Client: The target is a sensor domain-containing protein from Streptosporangiaceae, possibly just one domain of it: MISVTLSLLLALSPATAIEIPKNFLISERDARRHLSPADAEEQGHEISDKLTKPLELNPCGHRRAVDRDRAAIRTITHWTSAPGYSSEQLVIYKGPRAAHSAFTGLRAEVKRCARKGDPSEPRIKIRWRTSKATAGDESIGMGYQTWQDGSVNETITGIVARRGSALMIYTTTEGIYDPGRLTKNARKMAIKVCKLPGVC

The starting design is an 87-residue minibinder: MPKKDFVSNPEARVVFFSLASRMSELIAAGKIDSPEAAEVLRQLRELLREYGDDMVASHIGLLARVMRKAGIPEETVRGLEEAARER

This is the structural model for those sequences.
């Protein structure tokens, strides 16, 4: 009886699901702050813990097999009437191999889908670019421009970084938000995620 | 039936803001009764059937205020607002 019970508990040992603590993300306290009515007319936030949330940088627009290995996620977006937005996303995978697979998949996709267009909208083009970045165990600067009728419409600057079993993504609209904070935030989160059990 | 968000779908986001900008231009030109304005409103409704998020719902609220001031019928403006809030 006790031995069978202990075996069941060990078989259910993953019962302590990885949780991202409240206010763990760098932008989260601001995102949870109540906005005045005047501010709410000009800006807003969204916080999502849905495991099915797409990666905030997704060059090919597809779901990945490795998405099944997500243990926890939190996505925060902030937008303004300018218009502009920024985002912070933290994905905790079941292990560092899954997180690495997600990272290398994104790196391959940004090359493969760098100039992917939507045939139903031929006057709109998306152009992806990469840059060097230093954060966590591995990282890449990854962004895109939207083009409409031969002119740049919007520039999104971002960074993807991995530390242990965690993948973190920071994005911002250039000219609306300060892109200099992207690497700083990725480095800070790459240290912070090691406070989560089993991530590092 | 959950809608896709605009933040993660840049093609749809460009279409939305292009349509919103076009509507603002038509309002400023006094062309709210034109076939062009009707087509923009139709395309906005079509787009909002597949896509929705809090960011675009907020922008629709701002546009709705301008549309009401310009004399666009309340049922039209309210219909757009309702479509933008659906998820």
């Amino acid at each position: 009886m006790i031995s069978v019970t202990l075996s069941l508990l060990l078989a259910l040992s993953p019962a302590t699901a990885i949780e991202i603590p409240k206010n763990f993300l760098i932008s989260e306290r601001d995102a949870r702050r109540h906005l005045s009515p005047a501010d709410a007319e000009e800006q807003g936030h969204e916080i999502s813990d849905k495991l099915t949330k797409p990666l905030e940088l997704n060059p090919c627009g597809h779901r990945r097999a490795v998405d099944r290995d997500r243990a926890a996620i939190r996505t925060i977006t902030h937008w303004t009437s300018a218009p502009g937005y920024s985002s912070e996303q933290l994905v905790i995978y079941k292990g560092p191999r899954a997180a690495h697979s997600a990272f290398t998949g994104l790196r391959a996709e940004v090359k493969r889908c760098a100039r992917k267009g939507d045939p139903s909208e031929p006057r709109i083009k998306i152009r992806w670019r990469t840059s060097k970045a230093t954060a966590g165990d591995e990282s890449i600067g990854m962004g895109y421009q939207t083009w409409q009728d031969g002119s740049v419409n919007e520039t999104i600057t971002g960074i993807v970084a991995r530390r242990g079993s965690a993948l973190m993504i920071y994005t911002t609209t250039e000219g609306i938000y300060d892109p200099g904070r992207l690497t700083k935030n990725a480095r800070k989160m790459a240290i912070k995620v090691c406070k989560l059990p089993g991530v590092c | 039936m959950p809608k896709k968000d605009f933040v993660s779908n840049p093609e749809a986001r460009v279409v939305f803001f292009s349509l919103a900008s076009r509507m603002s231009e038509l309002i400023a030109a006094g062309k709210i009764d034109s076939p062009e304005a009707a087509e923009v409103l139709r395309q906005l409704r079509e787009l909002l059937r597949e896509y929705g998020d809090d960011m675009v719902a907020s922008h629709i609220g701002l546009l709705a205020r301008v549309m009401r001031k310009a004399g666009i019928p309340e049922e039209t403006v309210r219909g757009l607002e309702e479509a933008a809030r659906e998820r």

How does it sit?

Consultant: All the structures and binding effects here come from computation, not experiment. In the binder's first helix, P10, E11 and V14 cover a patch formed by target I124, I126, Y144, T146 and Q148, while R13 pairs with target E154. Binder V15, F17 and S18 meet target E121, P83 and Q148, respectively. From the preceding loop, D5 reaches target K53 and V7 rests on target Y85. The third helix sets D54 and M55 against target W79, and H59 against target S81 and P83.

Client: What does M to F at position 55 do?

Consultant: Predicted affinity falls sharply. Binder M55 lies against target W79 and Y85, whereas the phenylalanine design has no reliable placement. A rigid ring may not fit where a flexible chain does. The starting design remains the current lead.

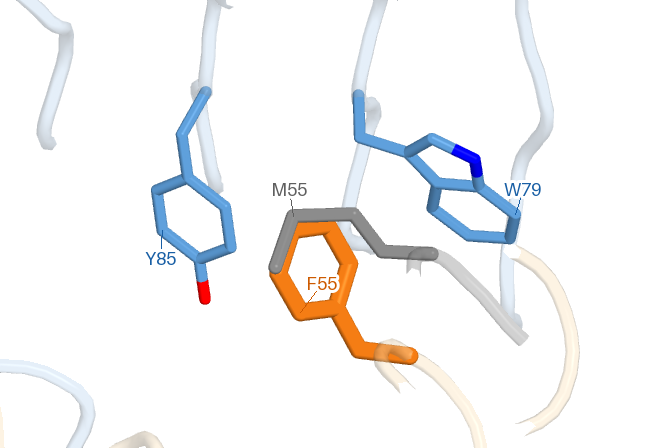
M to F at position 55, with the old side chain gray, the new one orange, and target W79 and Y85 blue. Here and below, any dashes link polar atoms that lie close in one sampled model; some don't hold up in repeat predictions, and the text doesn't count them.

Client: And E to T at position 11?

Consultant: That design is predicted to bind better and becomes the current lead. The glutamate touches target I126; threonine instead meets target D118, E121 and I124, and binder V14 gains target N153. Removing a negative charge near acidic residues plausibly helps.

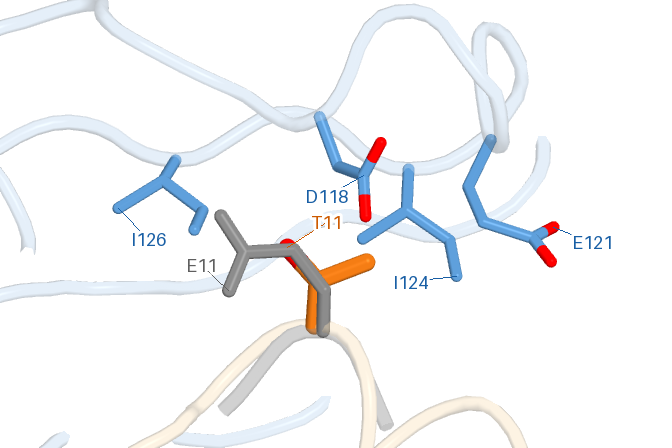
E to T at position 11, with target D118, E121, I124 and I126.

Client: With T11 kept, what about D to N at position 5?

Consultant: The calculation strongly disfavors it. Binder D5 forms a salt bridge with target K53, which asparagine only grazes, and binder R13 loses a hydrogen bond to target Y85. The two side chains are similar in size, so the charge appears valuable, even with target E56 nearby.

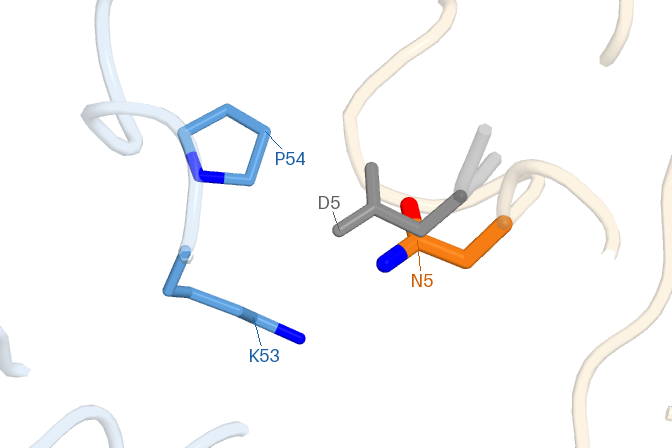
D to N at position 5, with target K53 and P54.

Client: How does R to Q at position 13 fare?

Consultant: It is predicted to bind far worse. Arginine hydrogen-bonds to target Y85 and Y144 and forms a salt bridge with target E154. With glutamine, the binder's placement becomes uncertain. A shorter, neutral side chain probably cannot sustain that network.

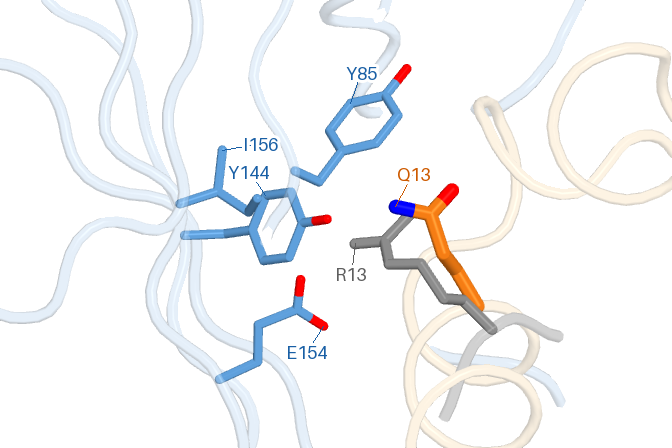
R to Q at position 13, with target Y85, Y144, E154 and I156.

Client: What about V to S at position 14 together with F to W at position 17?

Consultant: The predicted effect is strongly negative. In the current lead, V14 nestles among target I124, T146, Q148 and N153, and F17 lies on target P83. The new design has no dependable bound arrangement. Serine may give up nonpolar packing, or tryptophan may be too bulky, but their effects cannot be separated.

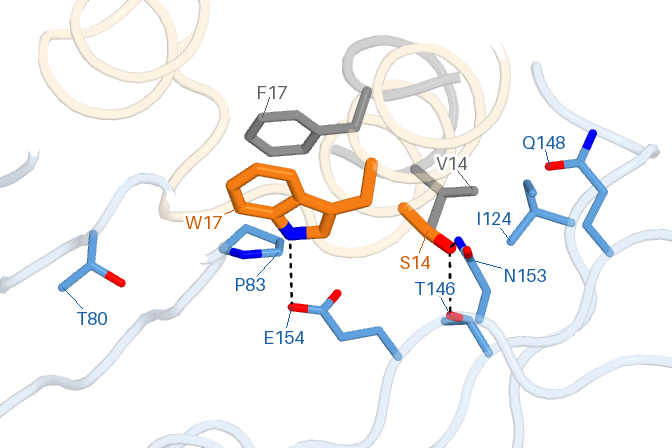
V to S at position 14 and F to W at position 17, with target residues including P83, I124, T146 and Q148.

Client: And V to L at position 7 with V to I at position 15?

Consultant: Predicted affinity falls. Leucine keeps the valine's contacts with target T77 and Y85 and adds a backbone hydrogen bond to that tyrosine. Isoleucine keeps target E121 and adds target I124. Binder H59 does lose target S81, but the contacts do not clearly explain the decline.

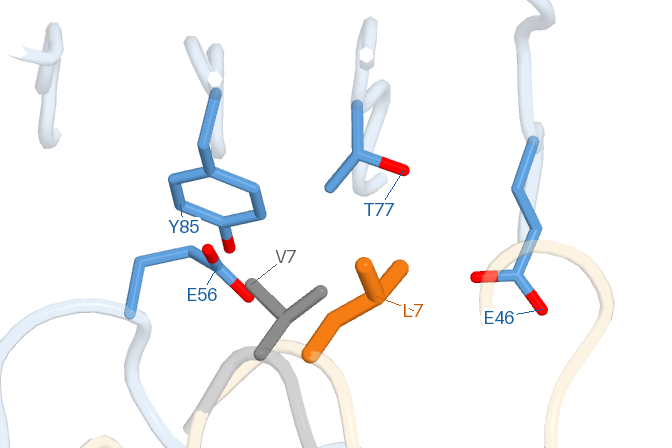
V to L at position 7, with target E46, E56, T77 and Y85.

Client: What happens with S to T at position 8?

Consultant: Predicted affinity rises, so T8 joins T11 in the current lead. This loop residue moves from target P54 to target E56. Binder D5 gains packing against target K53 and P54, and binder S58 gains a hydrogen bond to target W79, though binder T11 loses target I124. The branched side chain may settle the loop more snugly.

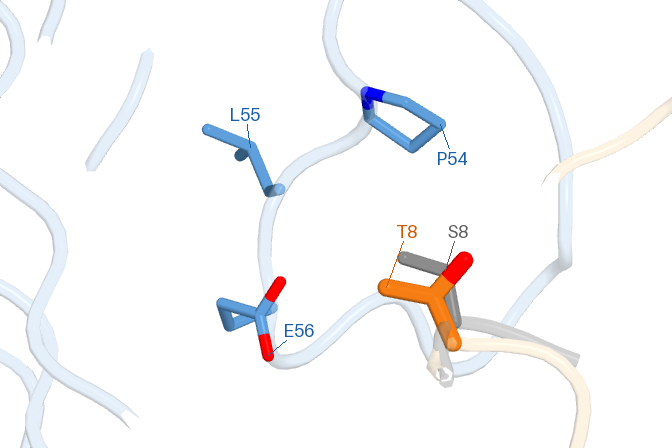
S to T at position 8, with target P54, L55 and E56.

Client: How about M to H at position 55?

Consultant: It is heavily disfavored by the calculation. Methionine touches target W79 in the current lead, and histidine touches both W79 and Y85. Farther away, however, binder D5 loses its salt bridge to target K53, and binder V7 leaves target T77. A polar ring may suit this aromatic surface poorly and disturb how the binder sits.

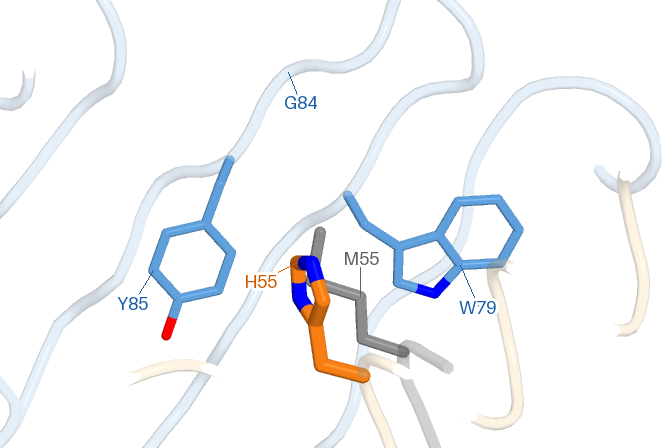
M to H at position 55, with target W79, G84 and Y85.

Client: And D to Q at position 5?

Consultant: That design is predicted to bind worse. Glutamine stays against target P54 but lacks the salt bridge to target K53. The loop's contacts also rearrange, with binder V7 trading target T77 and Y85 for P54 and E56. As with asparagine, the missing charge is a likely cause.

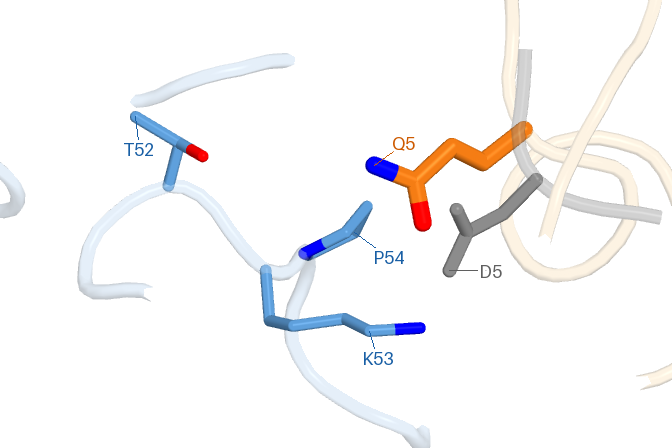
D to Q at position 5, with target T52, K53 and P54.

Client: What comes of V to H at position 15 plus R to K at position 65?

Consultant: Predicted affinity falls steeply. Histidine retains the valine's contact with target E121 and adds a hydrogen bond to it. In the third helix, lysine forms a salt bridge with target E41, which arginine hardly reaches. These apparent gains leave the result unexplained, and neither substitution can be blamed alone.

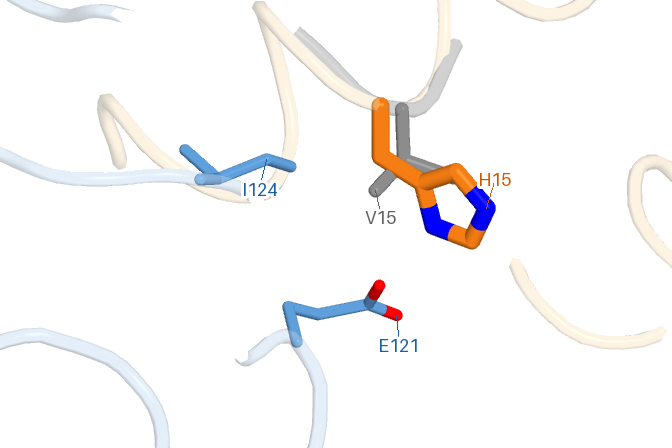
V to H at position 15, with target E121 and I124.

Client: What about T to V at position 11?

Consultant: Predicted affinity is essentially unchanged, and the current lead keeps T11. Valine preserves the contacts with target D118 and E121 and adds I124 and I126. Threonine's hydroxyl therefore seems dispensable; being small and uncharged may be what counts.

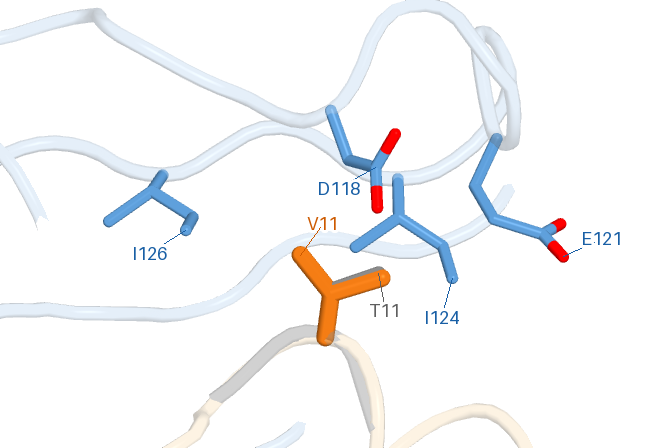
T to V at position 11, with target D118, E121, I124 and I126.

Client: And D to S at position 53 with D to A at position 54?

Consultant: The pair is favored by the calculation, and both enter the current lead. The two aspartates, where a loop runs into the third helix, sit near the negatively charged target E46. Serine only brushes that residue, while alanine maintains the packing against target E46 and W79. Less repulsion is the likely benefit, though each substitution's share is unknown.

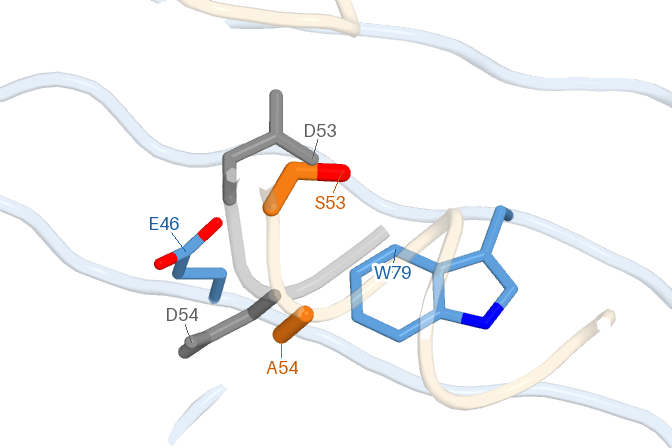
D to S at position 53 and D to A at position 54, with target E46 and W79.

Client: How does P to V at position 10 turn out?

Consultant: The predicted effect is large and negative. Valine touches target I126 and Y144 just as proline does, but the binder shifts. Its D5 loses target K53 and P54 and meets target G61, while its F6 meets target L57 and N58. Proline's constrained backbone, early in the first helix, may help orient the preceding loop.

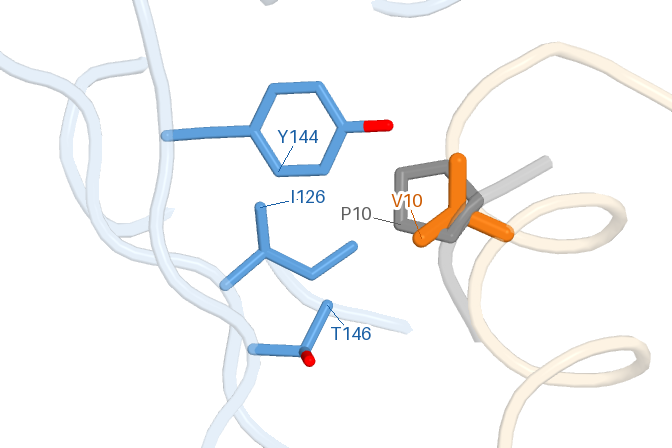
P to V at position 10, with target I126, Y144 and T146.

Client: What does R to M at position 13 do?

Consultant: It is predicted to bind much worse. Arginine's links to target Y85, Y144 and E154 vanish, methionine finds no lasting partner, and binder H59 loses target S81. Taken with glutamine, this suggests that neither a long chain nor polarity alone can replace arginine's charged, hydrogen-bonding tip.

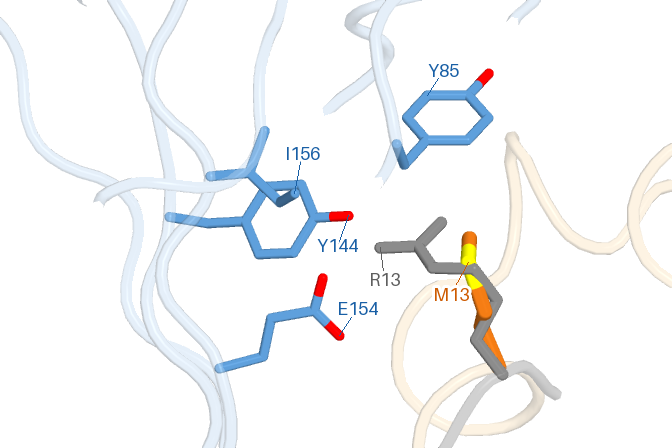
R to M at position 13, with target Y85, Y144, E154 and I156.

Client: And M to V at position 55?

Consultant: Predicted affinity falls a long way. Methionine spans target W79 and Y85 in the current lead, while valine reaches only W79. Binder H59 gains that tryptophan, but binder A54 loses its packing there and binder S58 its hydrogen bond. Binder F17 also leaves target P83. Valine is probably too short, and its branching suits a helix less well.

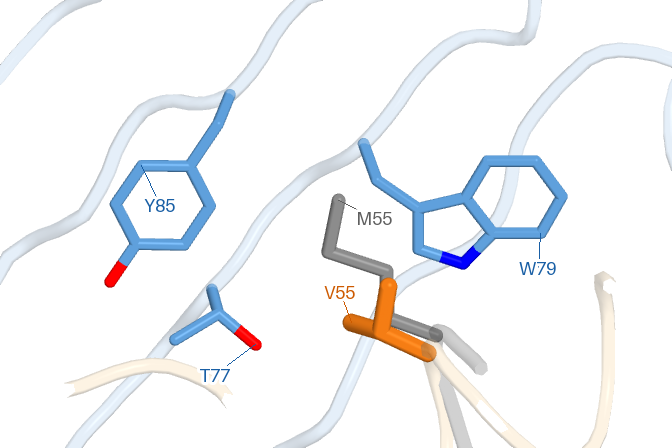
M to V at position 55, with target T77, W79 and Y85.

Client: Which design ranks highest overall?

Consultant: The one carrying S to T at position 8, E to T at position 11, D to S at position 53 and D to A at position 54. It is predicted to bind far better than the start, with a confidently modelled interface. Its sequence is: MPKKDFVTNPTARVVFFSLASRMSELIAAGKIDSPEAAEVLRQLRELLREYGSAMVASHIGLLARVMRKAGIPEETVRGLEEAARER

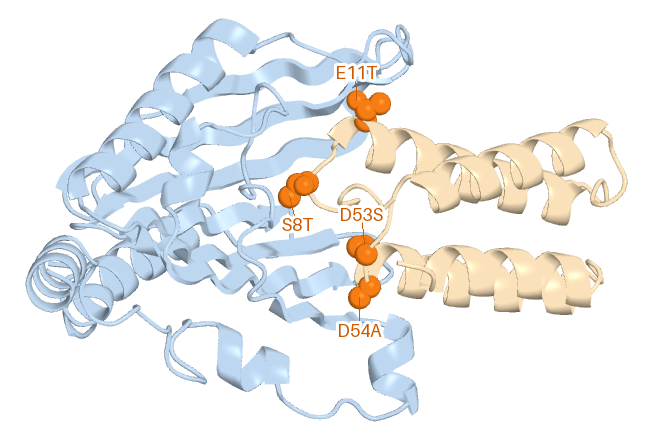
The whole final complex, with the target pale blue, the binder pale orange, and side chains that differ from the start as orange spheres.

Client: So what does this target want from a binder?

Consultant: The predictions favor aspartate at binder position 5 for target K53, proline at 10 against target I126 and Y144, and arginine at 13 for target Y85, Y144 and E154. At 55, against target W79 and Y85, they prefer flexible methionine to phenylalanine, histidine or valine. They also favor threonine at 8, threonine or valine at 11, and small neutral residues at 53 and 54, judged as a pair. Binder V7, V14, V15, F17 and R65 are reasonable to keep, though that evidence comes only from paired substitutions.

They argue against negative charge facing target E46 or the D118 and E121 patch, against neutralizing binder positions 5 or 13, and against assuming that extra contacts mean higher predicted affinity.